Student: The nanobody covers a mostly helical patch on the anti-sigma factor antagonist from Paracoccaceae, greasy in the middle and positively charged along one side. These are the two starting sequences.

Target, anti-sigma factor antagonist: MNVREQERGNVLVLSIDEKRLDAHKAPRLREEIISRIDQGRHLIVIDLAATEFMDSSGLGALVSCLKRLGPQGGIAVASIGSSVSRLFSLTRMNRVFSLHDSVDEAVAQLES

Starting nanobody: EVQLVESGGGLVQAGGSLRLSCVASGITVEGAILAWYRQPPGNERDWVATIFLDIILYADSVKGRFTVSRDNAKNTLYLQMNSLEPEDTATYYCWDILNDIWGQGTLVTVSS

Folding the sequences together gives this model.
Amino acid sequence: MNVREQERGNVLVLSIDEKRLDAHKAPRLREEIISRIDQGRHLIVIDLAATEFMDSSGLGALVSCLKRLGPQGGIAVASIGSSVSRLFSLTRMNRVFSLHDSVDEAVAQLES
Amino acid sequence: EVQLVESGGGLVQAGGSLRLSCVASGITVEGAILAWYRQPPGNERDWVATIFLDIILYADSVKGRFTVSRDNAKNTLYLQMNSLEPEDTATYYCWDILNDIWGQGTLVTVSS
Repeated sequence: MNVREQERGNVLVLSIDEKRLDAHKAPRLREEIISRIDQGRHLIVIDLAATEFMDSSGLGALVSCLKRLGPQGGIAVASIGSSVSRLFSLTRMNRVFSLHDSVDEAVAQLES
Repeated sequence: EVQLVESGGGLVQAGGSLRLSCVASGITVEGAILAWYRQPPGNERDWVATIFLDIILYADSVKGRFTVSRDNAKNTLYLQMNSLEPEDTATYYCWDILNDIWGQGTLVTVSS
């Protein structure tokens, strides 16, 4: 799994280079994010611009990361396509995760 | 083949309680993204609650009165409804969101 990271002030942007976040990829997705949380990163943007599909395994990875992070941090999800956006809406996970059209908007939200 | 069967509906006085059951087959409720919806007479289906892993989300209108739980050994999802009001009168459905499978529904009538 290729993950590009970028520092934006106190916010860490992780760009996930995966078209599908399913049972095959979910364990690695969890590892990449949790490792940064455990190193002390509390404000994280997950950039899903490359992702065209996500299922319950991918969502479960994100939920696990949010639980590890706890209430003092924040995870925002950015650049989601229509299929992934529909998944968040149907599952009400848009009430759990902050969703944004762009990385810039997500960073601004987490810094405010 | 995925099937969901609701039961436990009936007539109850305002202020009363009911517990609804949704028995699943063809899936394991522990890992599923499941929801309760309700359809008041002559109206559209309204979201009631969603459960995924340790996350349980409630509609504002039922928060504090309704509780969702699972019994993994019985492969069953529950909706405990307390402090019922006439406005809670509806047919209640469980929904497997990712498979897009609905149960047949169970009618709850709350009288004043």

Which residues meet at that patch?

Tutor: Numbering simply runs along each chain, not by an antibody scheme. The target offers two stretches, Ser56 to Lys67 and Leu87 to Val96. In the binder's CDR2, Phe52 covers Ser56, Leu59, Gly60 and Val63; Leu53 also reaches Val63; Asp54 forms a salt bridge with Lys67; Ile55 sits on Val63, Met93 and Val96; and Leu57 lies against Arg92 and Val96. CDR1 adds Ile33, CDR3 adds Ile97 and Leu98, and framework Trp47 rests on Arg92 and Arg95. No assay stands behind any of this: the structures and the effects on binding alike are a model's predictions.

Student: The first round is p.Ile55Ala, in CDR2. What does it do?

Tutor: Ile55 fills space between the target's Val63, Met93 and Val96. The mutation ranks far lower, so the parent sequence stays as it is. The model no longer places residue 55 with confidence, so no new contacts can be read. Alanine probably leaves too little greasy surface here.

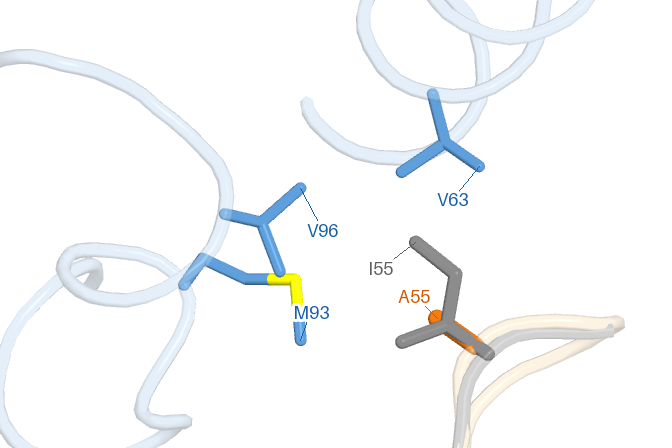
Close-up of p.Ile55Ala laid onto the parent pose, with the old side chain in gray, the new one in orange and the target's Val63, Met93 and Val96 in blue. The close-ups each come from a single predicted structure, whose polar contacts are dashed; the text follows the consensus of the predictions, so the two can differ.

Student: On the same parent, what about p.Glu30Asp in CDR1?

Tutor: Glu30 has no steady contact with the target. Predicted binding is essentially unchanged, and the mutation is not carried forward. Asp30 makes no steady contact either, which fits: the charge is kept, and the side chain is only slightly shorter.

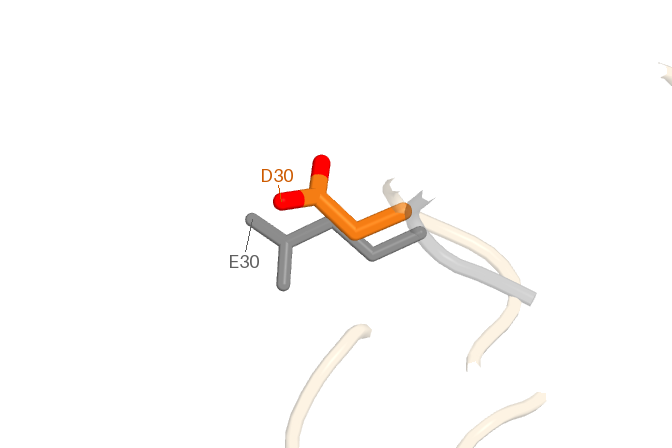
Close-up of p.Glu30Asp, where no target residue is close enough to be drawn.

Student: Next is p.Ile33Val, also in CDR1.

Tutor: Ile33 touches the target's Ser56 and Thr91. With valine the design ranks better, and Val33 joins the parent sequence. Val33 keeps Thr91 but gives up Ser56; nearby, the binder's Leu98 gains Thr91 while Ile97 loses it. That is a reshuffle rather than a clear gain, so the contacts don't explain the improvement.

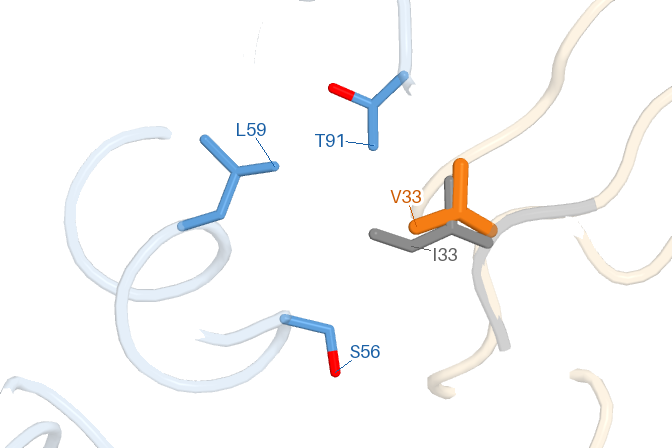
Close-up of p.Ile33Val with the target's Ser56, Leu59 and Thr91.

Student: With Val33 in place, the next round returns to CDR2 with p.Ile55Val. Is that gentler than alanine?

Tutor: It is a smaller cut, removing a single carbon from a side chain that touches Val63, Met93 and Val96. Even so, it is predicted to bind far more weakly, and the parent keeps Ile55. Val55 holds on to Met93 alone. Together with the alanine result, this suggests that the full size of isoleucine matters.

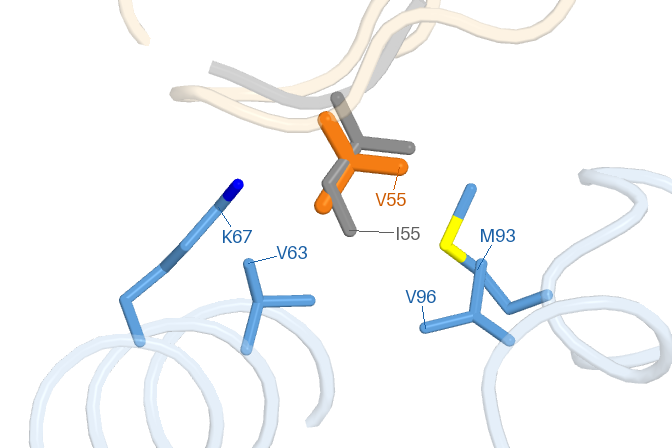
Close-up of p.Ile55Val with the target's Val63, Lys67, Met93 and Val96.

Student: What if a side chain grows instead, as in p.Leu57Phe?

Tutor: Leu57 lies against the target's Arg92 and Val96. The phenylalanine version ranks far worse, and Leu57 stays. The model gives no trustworthy placement for Phe57; the likely trouble is that a bulky, flat ring doesn't suit a space that leucine fills.

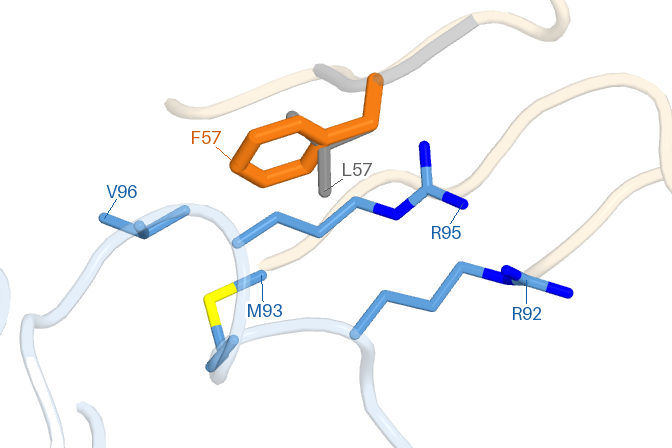
Close-up of p.Leu57Phe laid onto the parent pose, with the target's Arg92, Met93, Arg95 and Val96.

Student: Then comes p.Asp54Gly, at the charged edge of CDR2.

Tutor: Asp54 packs against the target's Lys67 and forms a salt bridge with it. Predicted binding is reduced, plainly though not drastically, so Asp54 is retained. Gly54 has only a faint contact with Lys67, although the backbone of the neighbouring Leu53 picks up a hydrogen bond to that lysine. The inference is that losing the negative charge costs more than the new bond returns.

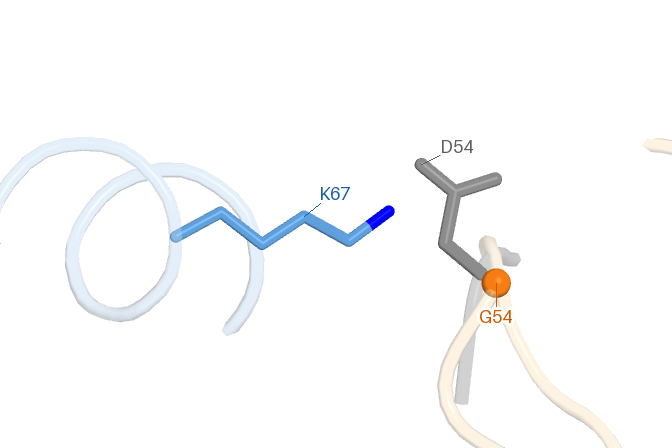
Close-up of p.Asp54Gly with the target's Lys67.

Student: Now CDR3: p.Leu98Val.

Tutor: In the current parent, Leu98 touches Ser56, Leu87 and Thr91 of the target. Valine is predicted to destabilize the complex strongly, and it is dropped. Its position can't be read reliably from the model. A plausible reason is reach, since valine is shorter than leucine.

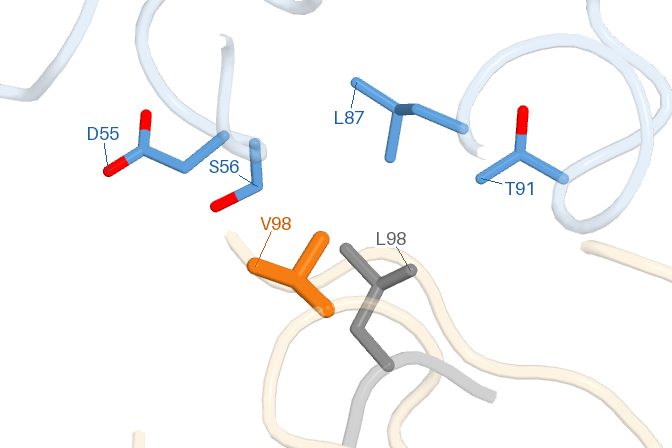
Close-up of p.Leu98Val with the target's Asp55, Ser56, Leu87 and Thr91.

Student: The next round changes three residues at once: p.Thr50Ser/Phe52Glu/Leu98Arg.

Tutor: Thr50 only grazes Thr91 and Arg92. Phe52 covers Ser56, Leu59, Gly60, Val63 and Met93, and Leu98 has the contacts just described. The triple mutant ranks far lower and the parent is unchanged. None of the three new residues is placed with confidence. Charged side chains at two greasy positions are a likely cause, but the round can't divide the blame.

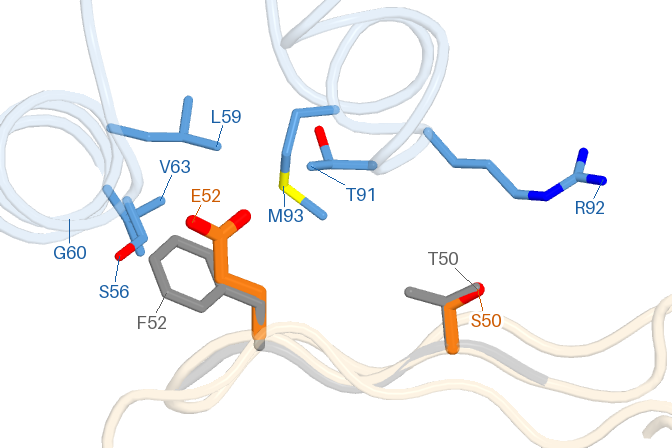
Close-up of p.Phe52Glu and p.Thr50Ser laid onto the parent pose, with the target's Ser56, Leu59, Gly60, Val63, Thr91, Arg92 and Met93.

Student: Another triple: p.Thr50Lys/Phe52His/Ile97Val.

Tutor: Thr50 and Phe52 start from the same contacts as before, and Ile97 sits on the target's Leu90. Predicted binding is much reduced, so nothing is carried forward. All three replacements lack a dependable position. Lysine brings a positive charge near Arg92 and histidine is more polar than phenylalanine; either could hurt, and no single change can be singled out.

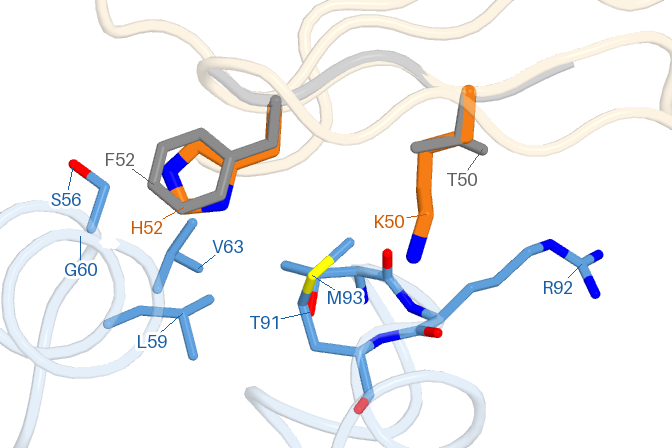
Close-up of p.Phe52His and p.Thr50Lys laid onto the parent pose, with the target's Ser56, Leu59, Gly60, Val63, Thr91, Arg92 and Met93.

Student: What about three changes within CDR2, p.Phe52Leu/Ile55Tyr/Leu57Glu?

Tutor: Those residues form the greasy centre: Phe52 over Ser56 to Val63 and Met93, Ile55 on Val63, Met93 and Val96, and Leu57 on Arg92 and Val96. The combination ranks far worse, and the parent keeps all three. The model is unsure where any of the new side chains goes. Replacing so much of the centre at once probably spoils its fit, though the share of each change is unknown.

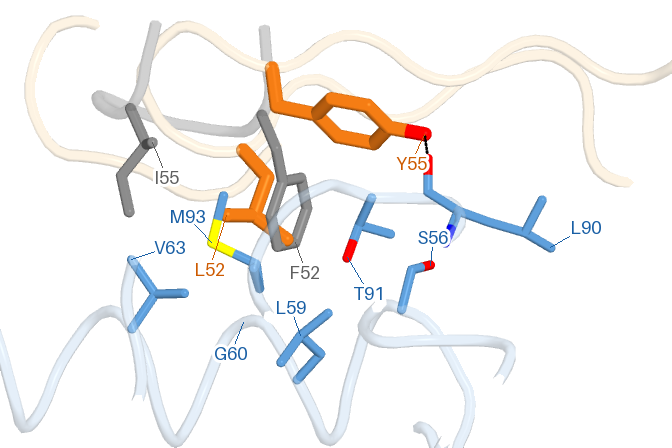
Close-up of p.Phe52Leu and p.Ile55Tyr with the target's Ser56, Leu59, Gly60, Val63, Leu90, Thr91 and Met93.

Student: The following round trims three side chains: p.Val33Ala/Ile97Val/Leu98Val.

Tutor: Val33 touches Thr91, Ile97 touches Leu90, and Leu98 reaches Ser56, Leu87 and Thr91. Together the changes are predicted to weaken binding greatly, and the parent stands. Ala33 has only a slight contact with Thr91; Val97 covers Leu90 and Thr91; Val98 is left with Ser56. The lost reach at 98 is a reasonable suspect, given p.Leu98Val alone, but the other two may contribute.

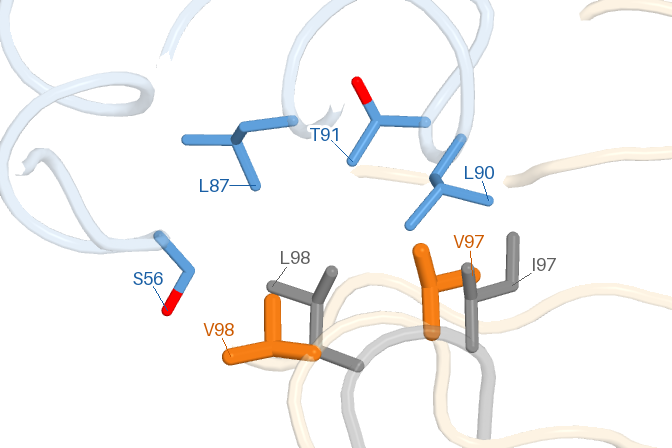
Close-up of p.Leu98Val and p.Ile97Val with the target's Ser56, Leu87, Leu90 and Thr91.

Student: And p.Phe52Trp/Ile55Thr/Leu98Lys?

Tutor: All three old residues are greasy contacts: Phe52 and Ile55 share Val63 and Met93, while Leu98 holds Ser56, Leu87 and Thr91. This variant ranks far lower and is set aside. No new side chain has a settled place. Threonine and lysine add polarity where the target is largely greasy, a probable handicap, but the effect of tryptophan can't be separated out.

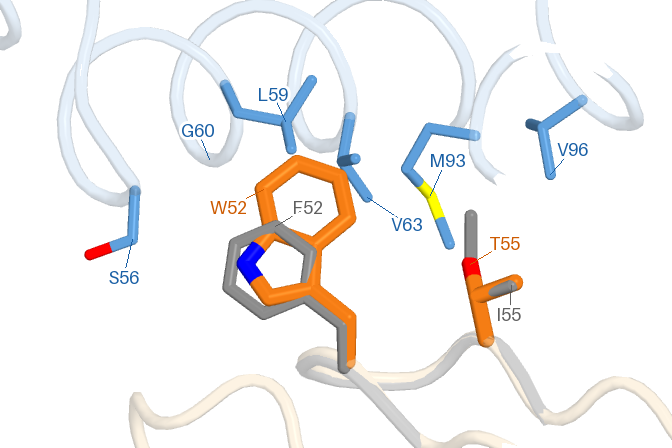
Close-up of p.Phe52Trp and p.Ile55Thr laid onto the parent pose, with the target's Ser56, Leu59, Gly60, Val63, Met93 and Val96.

Student: Next, p.Gly31Ser/Phe52Leu/Leu98Ile.

Tutor: Gly31 lightly brushes Ser56; Phe52 and Leu98 have their usual broad contacts. The complex is predicted to be strongly destabilized, leaving the parent as it was. Ser31 has no steady contact, and Leu52 keeps only Val63 and Met93. Ile98 stays on Ser56, with a backbone hydrogen bond to it, but loses Leu87 and Thr91. Ile97 gains Thr91, while Ile55 loses Met93. The smaller side chain at 52 may explain part of this, but the round isolates nothing.

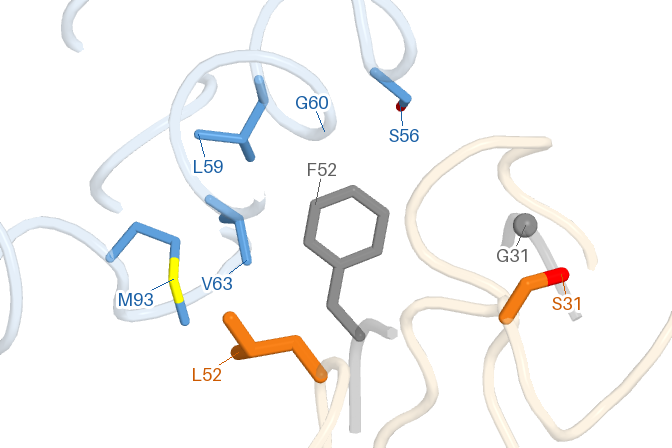
Close-up of p.Phe52Leu and p.Gly31Ser with the target's Ser56, Leu59, Gly60, Val63 and Met93.

Student: Position 52 is then tested alone, with p.Phe52Tyr.

Tutor: This keeps the ring and adds one hydroxyl group, against Ser56, Leu59, Gly60, Val63 and Met93. It ranks far worse, and Phe52 remains. Tyr52 isn't confidently positioned. The added polar group is probably unwelcome on so greasy a surface.

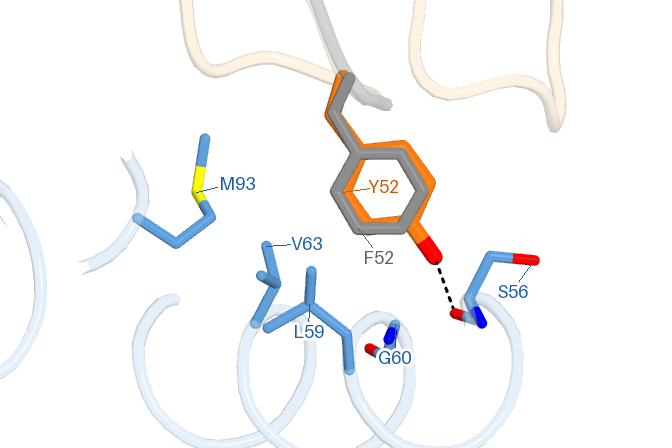
Close-up of p.Phe52Tyr with the target's Ser56, Leu59, Gly60, Val63 and Met93.

Student: What does a greasier residue do at the edge, as in p.Thr50Leu?

Tutor: Thr50 makes only marginal contact with Thr91 and Arg92. With leucine, predicted binding is reduced, and threonine stays in the parent. Yet Leu50 packs firmly against both target residues. More contact comes with a worse rank, and the contacts don't say why.

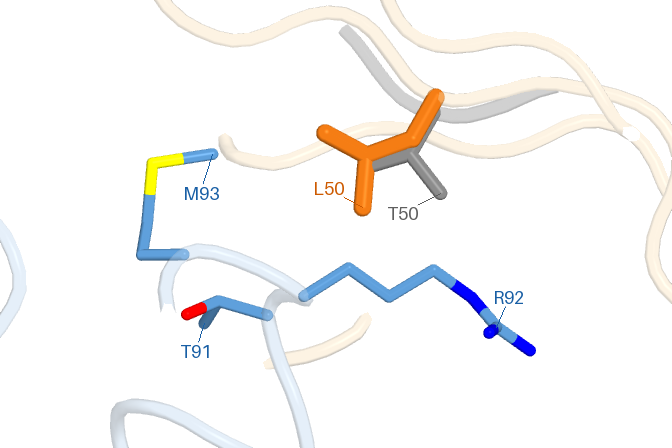
Close-up of p.Thr50Leu with the target's Thr91, Arg92 and Met93.

Student: Now p.Leu57Ala, the opposite of the earlier phenylalanine.

Tutor: Leu57 covers Arg92 and Val96. Alanine is predicted to bind far more weakly, and the parent keeps leucine. Ala57 has no steady contact. Thr50 now packs on Thr91 and Arg92, and Ile97 on Thr91, but Phe52 loses Met93 and Leu98 loses Thr91. Alanine is likely too small to fill leucine's place.

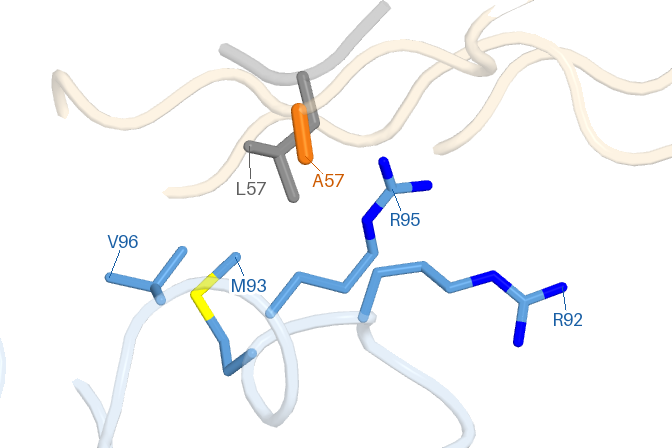
Close-up of p.Leu57Ala with the target's Arg92, Met93, Arg95 and Val96.

Student: Another combination: p.Phe52Tyr/Asp54Pro/Leu98Phe.

Tutor: It alters the broad greasy contact at 52, the salt bridge from Asp54 to Lys67, and the CDR3 contact at 98. The triple ranks far lower, so the parent doesn't change. None of the new residues has a reliable position. Tyrosine at 52 is enough to do serious harm by itself; what proline and phenylalanine add is unknown.

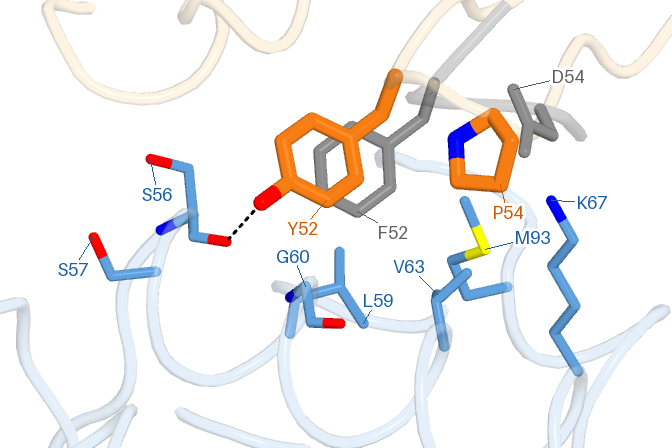
Close-up of p.Phe52Tyr and p.Asp54Pro with the target's Ser56, Ser57, Leu59, Gly60, Val63, Lys67 and Met93.

Student: Position 98 comes up alone again, as p.Leu98Met.

Tutor: Leu98 rests on Ser56, Leu87 and Thr91. The methionine version ranks better and becomes the new parent, beside Val33. Met98 touches Asp55, Ser56 and Leu87, and Ile97 takes up Thr91. Asp54 loses its packing on Lys67 but not its salt bridge. Methionine's long, flexible side chain may suit this spot.

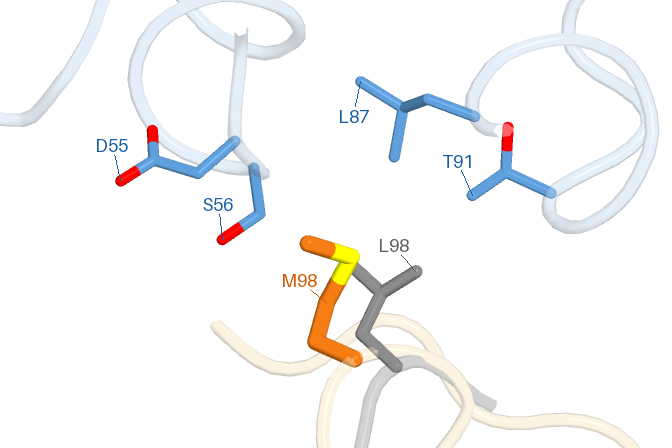
Close-up of p.Leu98Met with the target's Asp55, Ser56, Leu87 and Thr91.

Student: On that parent, what happens with p.Glu30Asp/Ile56Lys/Ile97Val?

Tutor: Glu30 and Ile56 have no steady contact with the target, while Ile97 packs on Leu90 and Thr91. The triple is predicted to bind more tightly, and all three changes are adopted. Asp30 and Lys56 still make no steady contact, Val97 keeps both of its partners, and the backbone of Tyr58 gains a hydrogen bond to Arg95. Aspartate alone made no real difference in an earlier parent, but nothing here separates lysine from valine.

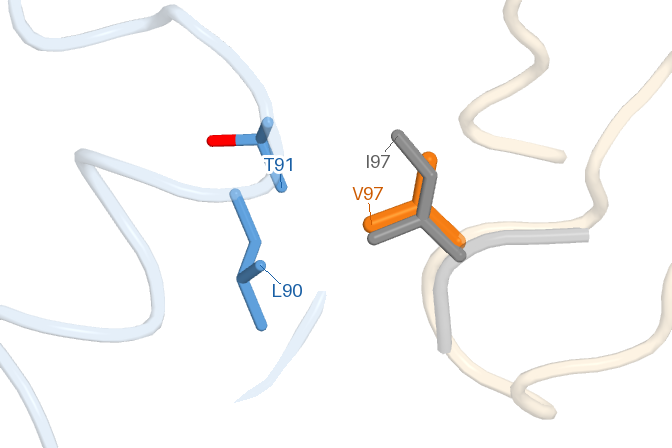
Close-up of p.Ile97Val with the target's Leu90 and Thr91.

Student: Which design is the best overall?

Tutor: This one, as the run ends here. It carries Asp30, Val33, Lys56, Val97 and Met98, and ranks far better than the start.

Final nanobody: EVQLVESGGGLVQAGGSLRLSCVASGITVDGAVLAWYRQPPGNERDWVATIFLDIKLYADSVKGRFTVSRDNAKNTLYLQMNSLEPEDTATYYCWDVMNDIWGQGTLVTVSS

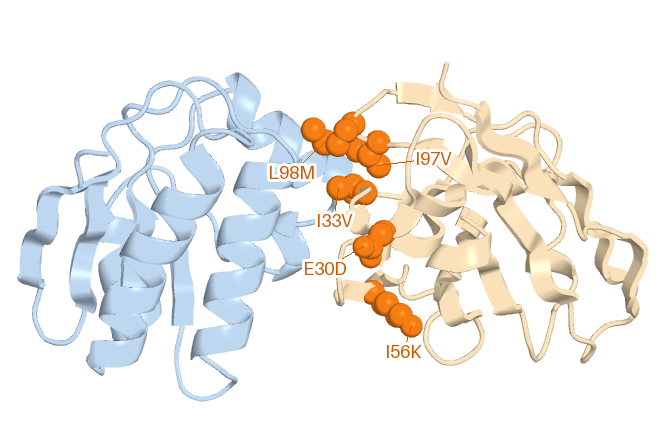
The whole final complex, with the target in pale blue, the binder in pale orange and the side chains that differ from the start as orange spheres.

Student: So what does this target want from a binder?

Tutor: The predictions favor a closely fitted greasy centre in CDR2. Position 52 wants phenylalanine, over Ser56, Leu59, Gly60, Val63 and Met93: tyrosine alone does great harm, and every other replacement fails in company. Position 55 wants isoleucine, as even valine falls far short. Position 57 wants leucine, since alanine and phenylalanine both fail alone.

At the edge, aspartate at 54 answers Lys67 with its charge, and glycine there ranks worse. Threonine at 50 is best left alone; leucine touches more yet ranks lower.

In CDR3, position 98 favors a long, flexible, greasy side chain: methionine ranks above leucine, and valine far below it. Valine is accepted at 97 and favored at 33, though its benefit at 97 is not isolated. Lysine at 56 is tolerated in the best design, its own effect equally uncertain.

The things to avoid are trimming the central greasy residues, adding polar groups among them, and judging a mutation by its number of contacts alone.